The binder covers a patch of Legionella integrase where a helix presents leucine and alanine side chains among charged and polar neighbours. A second helical stretch and arginine-bearing loop segments complete the surface.

The target sequence: MPKALIAVLWKQLSDIYESRFTREHGESDASGVWYQALNDLSRDDLRHGLYALYRDIRFETWPPNCTQFRHLCLKRTGEGIPTVHEAFREVQAHLLSPKRTRWSHRVVKHALARTGVVFMDKAAVHQSFAVFKSVYEALCQQLAEGVLLAEVPEEALLPVRTRSKPIPNLQSLLRRA

The starting design, a helical minibinder of 74 residues: MPLSIEEMFERGRERLRELVASGEISEAELRAYQSDEDVSEEEIEARIPVLALLFSGEITIGQAHDLLDAFLEQ

Structure prediction before any mutation:
């Protein structure tokens, strides 16, 4: 990580916390302690740390120290990732949907592609869930280890059946119910 | 006796009530899964109980499609 990124971070923390940061930590990282704590992190790590900072009640009023900020940068795994049950429901709805699903996280579509749409279509739900869960948990672990997920080809996500036939008599059935 | 299409939809409505009562998902969230510019409100209403059966694990994806196909053929 270039030292210039510490200056950018300093500006942003100063803008957020004003005198609460500058009074405690000064106008710059003159001692180099923040650089020493963060030098192995990427620009994306720092961006994540700033995002996480806005969501942490501990730092609503007072800034983190450099160690606390480092921990915010490293806690990005699991944020915005649905639970396995939420992810499986998204997949089930997608496979029944007449149109493309808006995926809550790209890991969900990777899990479907690896599990296989044909298998998901035919398997008993307890079997498909068990396989999907194993795949999903392995992918989430890879994300936790910093593995980047490539884009999934849309063809790998196409349901076996895309939409039921048109409904000429749907109203008559609903009125009977 | 085998369940009729109407009996399956009634079972789906029962599972919907159970899912909503548990607090795990709302009817609005179920509707959002099926929401689409090209899908009529009547079709969405039919798909909600089928989705509830699917989410409860009572039917497979293939069976959900078969149920919707049979419903649409009537």
């Amino acid at each position: 990580m270039p030292k210039a990124l510490i200056a950018v971070l300093w500006k942003q923390l100063s803008d957020i916390y004003e005198s609460r940061f500058t009074r405690e930590h000064g106008e710059s990282d003159a001692s180099g302690v923040w650089y020493q704590a963060l030098n192995d992190l990427s620009r994306d790590d720092l961006r994540h740390g700033l995002y996480a900072l806005y969501r942490d009640i501990r730092f609503e009023t007072w800034p983190p120290n450099c160690t606390q900020f480092r921990h915010l940068c490293l806690k990005r795994t699991g944020e915005g990732i649905p639970t396995v049950h939420e992810a499986f429901r998204e997949v089930q709805a997608h496979l029944l949907s007449p149109k493309r699903t808006r995926w809550s996280h790209r890991v969900v579509k990777h899990a479907l592609a690896r599990t296989g749409v044909v298998f998901m279509d035919k398997a008993a739900v307890h079997q498909s869930f068990a396989v999907f869960k194993s795949v999903y948990e392995a992918l989430c672990q890879q994300l936790a280890e910093g593995v980047l997920l490539a884009e999934v080809p849309e063809e790998a996500l196409l349901p076996v059946r895309t939409r039921s036939k048109p409904i000429p008599n749907l109203q008559s059935l609903l009125r009977r119910a | 006796m085998p369940l009729s299409i109407e009996e399956m939809f009634e079972r789906g409505r029962e599972r919907l009530r159970e899912l909503v009562a548990s607090g795990e998902i709302s009817e609005a969230e179920l509707r959002a899964y099926q929401s689409d510019e090209d899908v009529s409100e009547e079709e969405i209403e039919a798909r909600i109980p089928v989705l509830a059966l699917l989410f409860s694990g009572e039917i497979t994806i293939g069976q959900a499609h078969d149920l919707l196909d049979a419903f649409l053929e009537q």

Every complex here is a computed model, and every binding outcome is a prediction rather than a measurement. Each variant makes replacements in the binder and is compared with the baseline, the best design so far.

Binder Y33, on helix 2, rests against target R89, E90 and A93. What does Y to R at position 33 do for binding? It improves it in the prediction, and the variant becomes the baseline. R33 forms a salt bridge with target E90, and the binder shifts so that its E24 and I25 make new contacts with target R89. A complementary charge probably suits this spot better than an aromatic ring.

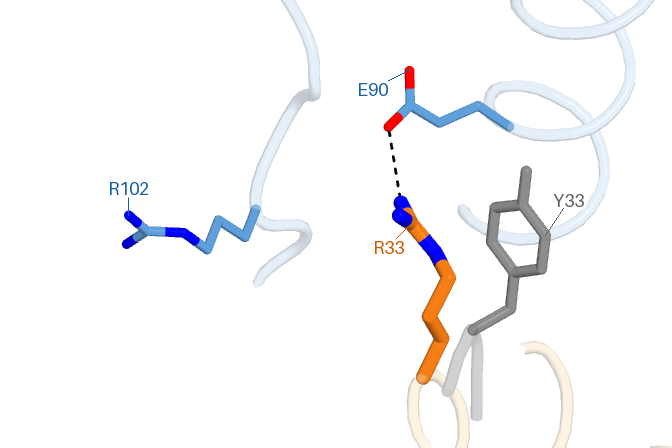
Y to R at position 33 near target E90 and R102, with the old side chain gray, the new one orange and target residues blue. The close-ups each come from a single predicted structure, whose polar contacts are dashed; the text follows the consensus of the predictions, so the two can differ.

On binder helix 3, F55 lies against target R89 and Q92, while S56 has no steady partner. Does the binder attach better after F to D at position 55 and S to T at position 56? No, it is predicted to attach far less well. The model finds no convincing placement for it. Trading a large ring for a small acid is a plausible cause, though the two replacements are not separated.

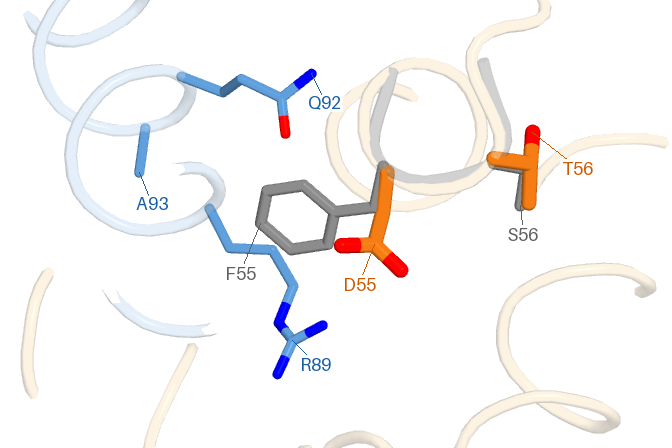
F to D at position 55 and S to T at position 56, overlaid on the baseline pose beside target R89, Q92 and A93.

What happens when that same ring is replaced alone, by F to Q at position 55? Predicted binding deteriorates. Q55 still meets target R89 and Q92 and adds a hydrogen bond to the R89 backbone, but the binder moves and its E24 loses the salt bridge to R89. The added bond apparently cannot substitute for the broad aromatic face.

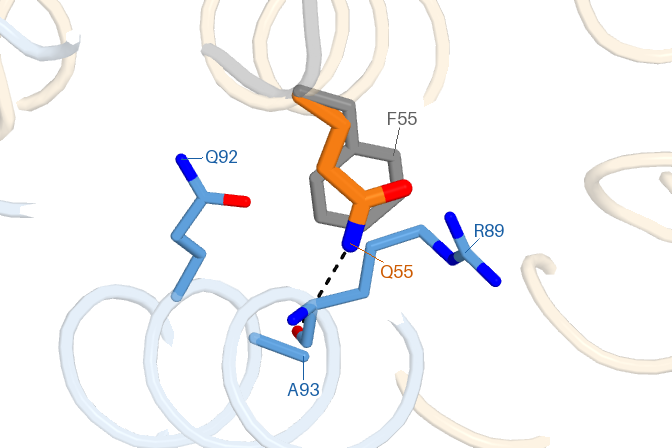
F to Q at position 55, with target R89, Q92 and A93.

Binder E24, in a loop, holds target R89 through a salt bridge and a backbone hydrogen bond. Is E to Q at position 24 favourable? It is neutral in the prediction, so the baseline stays. The pose shifts and the salt bridge goes, but the backbone bond survives, suggesting that this charge pair is dispensable.

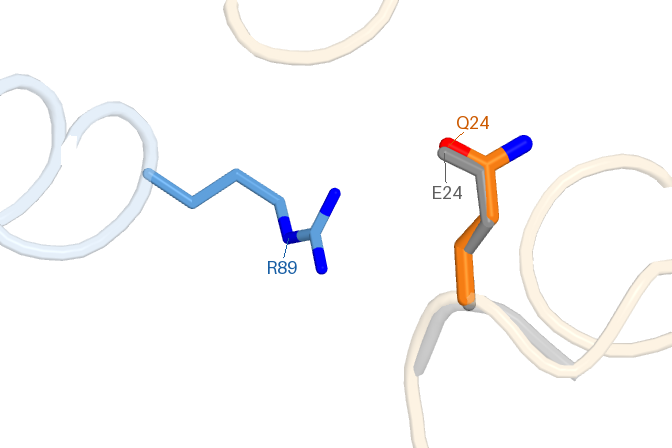
E to Q at position 24, with target R89.

Binder L54, on helix 3, leans on target Q92 and makes a backbone hydrogen bond to it. How does L to T at position 54 affect binding? It has essentially no predicted effect and is not kept. Threonine gives up the packing but retains the bond, which may be the more useful contact.

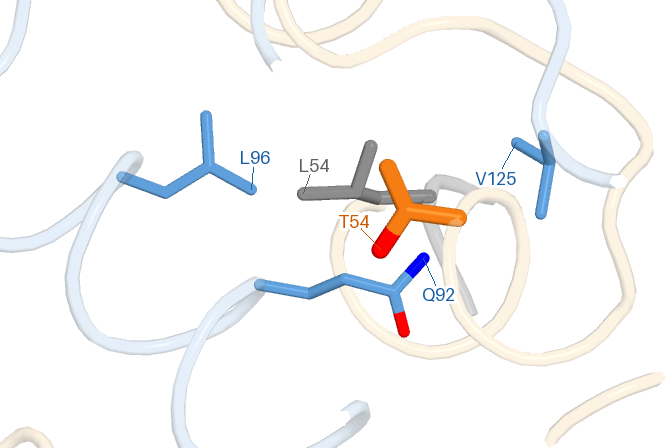
L to T at position 54, with target Q92, L96 and V125.

Binder G62, on helix 4, only grazes target D121. Does G to D at position 62 make the binder attach better? No, modelled binding is about as before, and the baseline stands. In a shifted pose, D62 forms salt bridges with target K122 and R161 but sits near the negative D121. Attraction and repulsion may cancel.

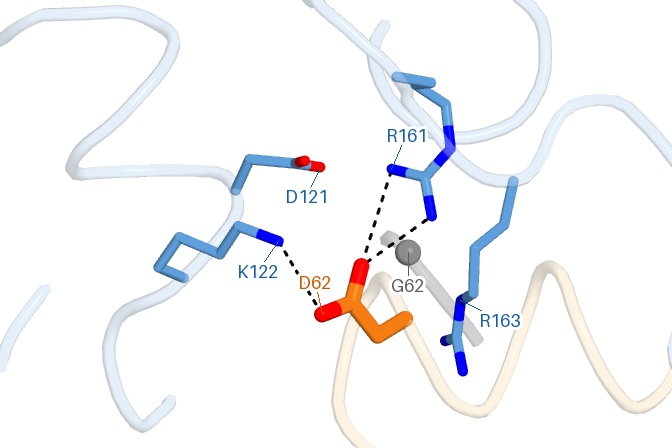
G to D at position 62, with target D121, K122, R161 and R163.

Binder loop residues P2 and V39 have no lasting contact with the target. What happens with P to N at position 2 and V to L at position 39? Binding is expected to deteriorate. N2 brushes target R175, and L39 brushes S97. As the pose moves, binder E73 gains a salt bridge to target K165, while binder E24 loses its backbone bond to R89 and L54 its packing against Q92. These changes do not reveal which replacement is responsible.

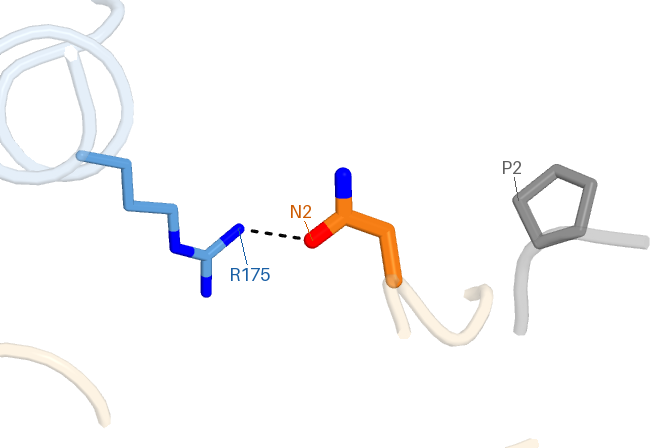
P to N at position 2, with target R175.

Back at the glycine beside target D121, is G to S at position 62 a favourable change? Yes, the prediction is favourable, and this becomes the baseline. S62 nestles against D121, and their backbones share a hydrogen bond. Serine probably supplies contact that glycine lacks without the repulsion that aspartate brings.

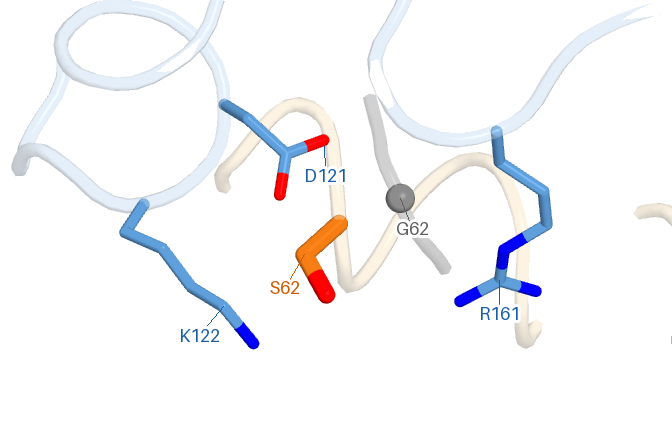
G to S at position 62, with target D121, K122 and R161.

Binder I59, in a loop, lightly touches target V125, and A64 on helix 4 just reaches target L96. What do I to L at position 59 and A to F at position 64 do for binding? They severely impair it in the prediction. No reliable pose emerges, so contacts cannot explain the result. A bulky ring in place of alanine might crowd the interface or the binder's own core, but neither replacement is tested alone.

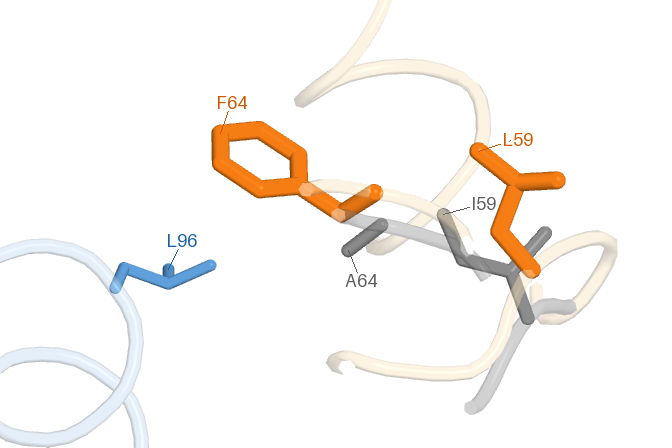
I to L at position 59 and A to F at position 64, with target L96.

Binder H65, on helix 4, hydrogen bonds to the target L95 backbone and rests against L96 and R161. Does the binder attach better with H to E at position 65, plus I to T at position 59 beside target V125? No, it is predicted to attach less well. T59 still skims V125. E65 forms salt bridges with target R161 and K165 but leaves L95 and L96, and in the shifted pose binder S62 loses its backbone bond to D121. The new charge pairs seem a poor exchange for that close fit.

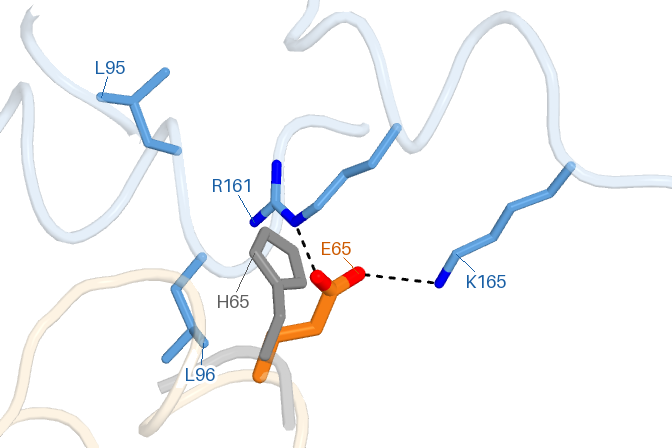
H to E at position 65, with target L95, L96, R161 and K165.

Binder Q34, on helix 2, grazes target A93 and S97, while R47 on helix 3 hydrogen bonds to target S97 and the L96 backbone. What happens with Q to V at position 34 and R to K at position 47? Predicted binding improves, and both replacements join the baseline. V34 sits against S97 and makes a backbone hydrogen bond to it, while K47 keeps its hold on S97 but loses the bond to L96. The pose shifts, adding a backbone bond from binder A32 to target K99. A closer fit along this target loop may explain the pair's gain.

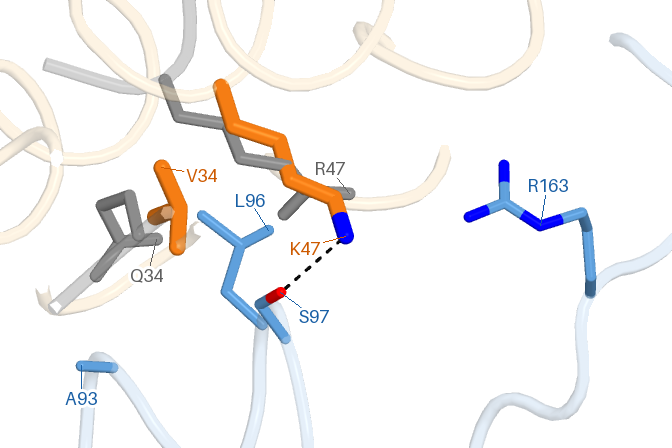
Q to V at position 34 and R to K at position 47, with target A93, L96, S97 and R163.

Binder D69, on helix 4, forms a salt bridge with target R161. Is D to N at position 69 favourable? It is computed to be neutral and is left behind. N69 hardly reaches R161, and binder L68 slips off target L96. This looks like another expendable salt bridge.

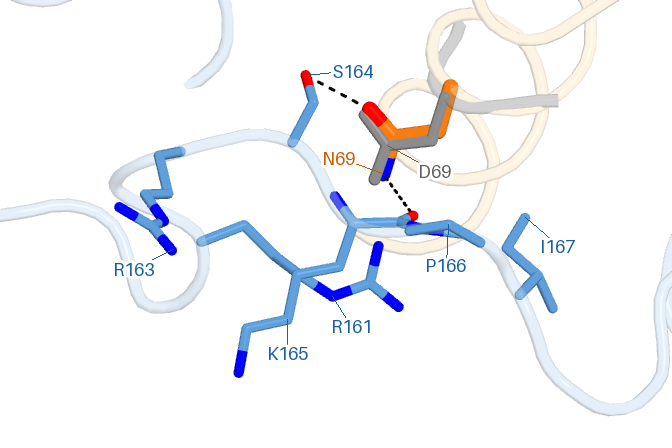
D to N at position 69, with target R161 and R163 through I167.

Binder F55 still lies against target R89 and Q92, while L67 on helix 4 has no steady target partner. How do F to L at position 55 and L to V at position 67 affect binding? They impair it in the model. L55 keeps both partners and V67 gains none, but binder L54 moves its packing from target L96 to Q92, and binder I61 loses Q92. This fits a preference for the ring, although V67 could contribute.

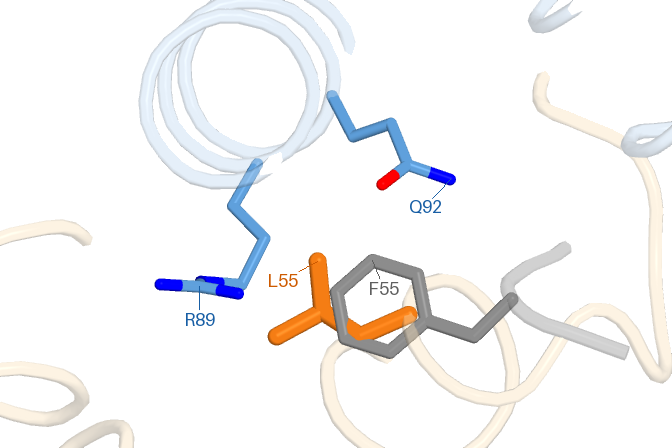
F to L at position 55, with target R89 and Q92.

Binder E43, on helix 3, pairs with the positive charge of target R163, and M8 on helix 1 makes no regular contact. Does the binder attach better after M to Q at position 8 and E to I at position 43? No, predicted binding is about as before, and neither is kept. Q8 remains unengaged, while I43 brushes target I167 and P168. The salt bridge goes, as do backbone bonds to target K99 in the shifted pose. The contacts do not explain why this costs so little.

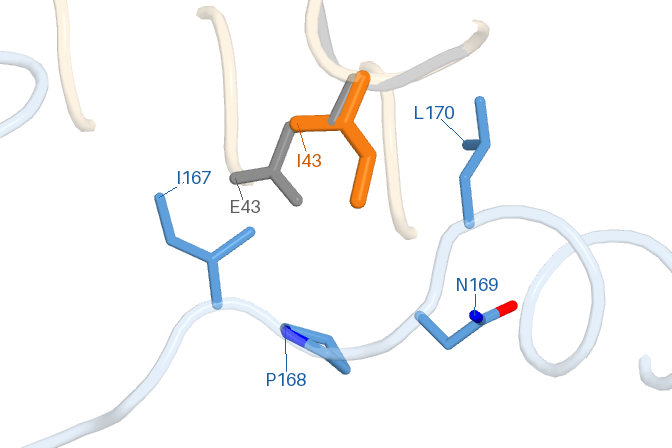
E to I at position 43, with target I167 through L170.

Binder V34 sits against target S97, and I61 on helix 4 fits among target Q92, L95 and D121. What happens with V to Q at position 34 and I to L at position 61? Predicted binding deteriorates sharply. Q34 hydrogen bonds to S97 without packing against it, L61 exchanges Q92 for L96, and the repositioned binder loses its backbone bonds to target K99. Those bonds also vanish in the previous variant at little cost, so side-chain shape at one or both positions is a likelier cause.

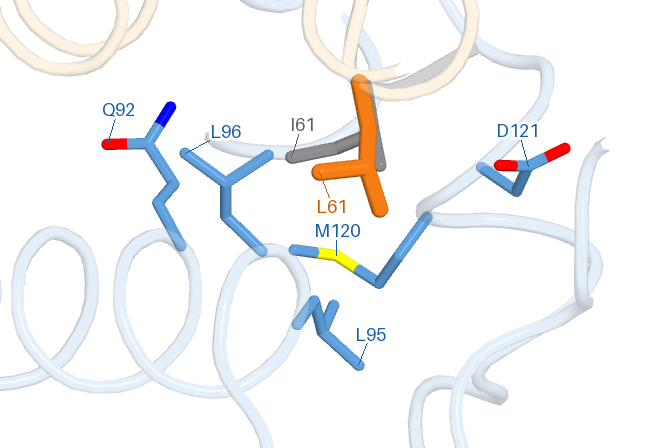
I to L at position 61, with target Q92, L95, L96, M120 and D121.

Binder L68, on helix 4, presses against target L96. Is L to V at position 68 a favourable change? It is predicted to be neither favourable nor harmful, and the baseline holds. The shorter valine scarcely reaches L96, but binder K47 now packs there, perhaps compensating.

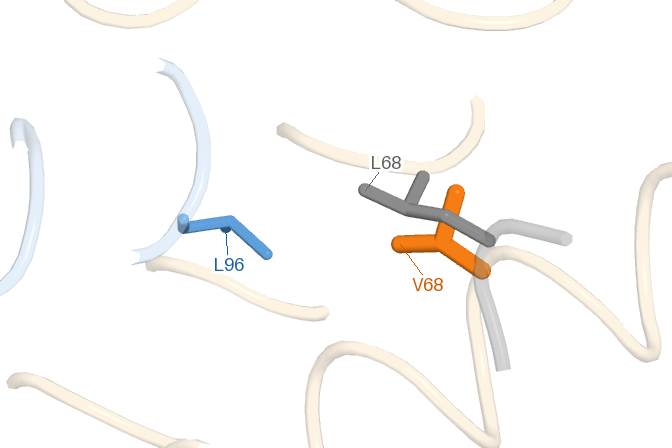
L to V at position 68, with target L96.

The best design overall carries Y to R at position 33, Q to V at position 34, R to K at position 47 and G to S at position 62. It is predicted to bind far better than the start, with a confidently modelled interface.

Its sequence: MPLSIEEMFERGRERLRELVASGEISEAELRARVSDEDVSEEEIEAKIPVLALLFSGEITISQAHDLLDAFLEQ

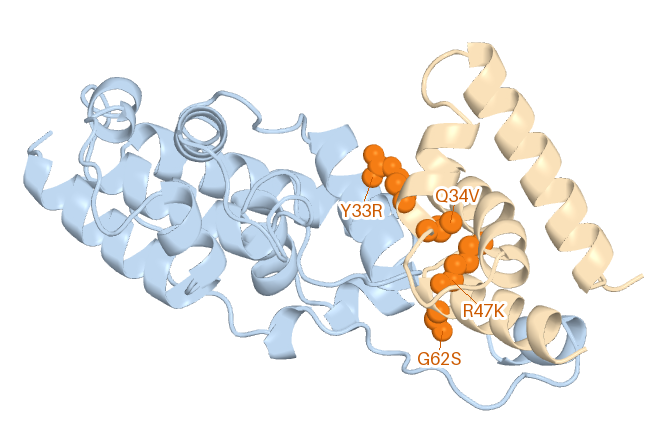
The final complex, with the target pale blue, the binder pale orange and side chains that differ from the start as orange spheres.

Against this target, the predictions favour nonpolar cover for the helix running from R89 to L96, supplied by binder V50, L51, L54, F55 and I61. They prefer phenylalanine at binder position 55, arginine over tyrosine at 33, and a small, uncharged serine at 62 beside target D121. On the less direct evidence of paired replacements, they also favour isoleucine at 61, histidine at 65, a small residue at 64, and valine at 34 with lysine at 47 against target S97.

Binder positions 54 and 68 tolerate smaller side chains, and the charges at 24, 43 and 69 can each be removed with little predicted effect. What the predictions discourage is giving up the ring at 55, or surrendering close packing and backbone hydrogen bonds in return for extra salt bridges.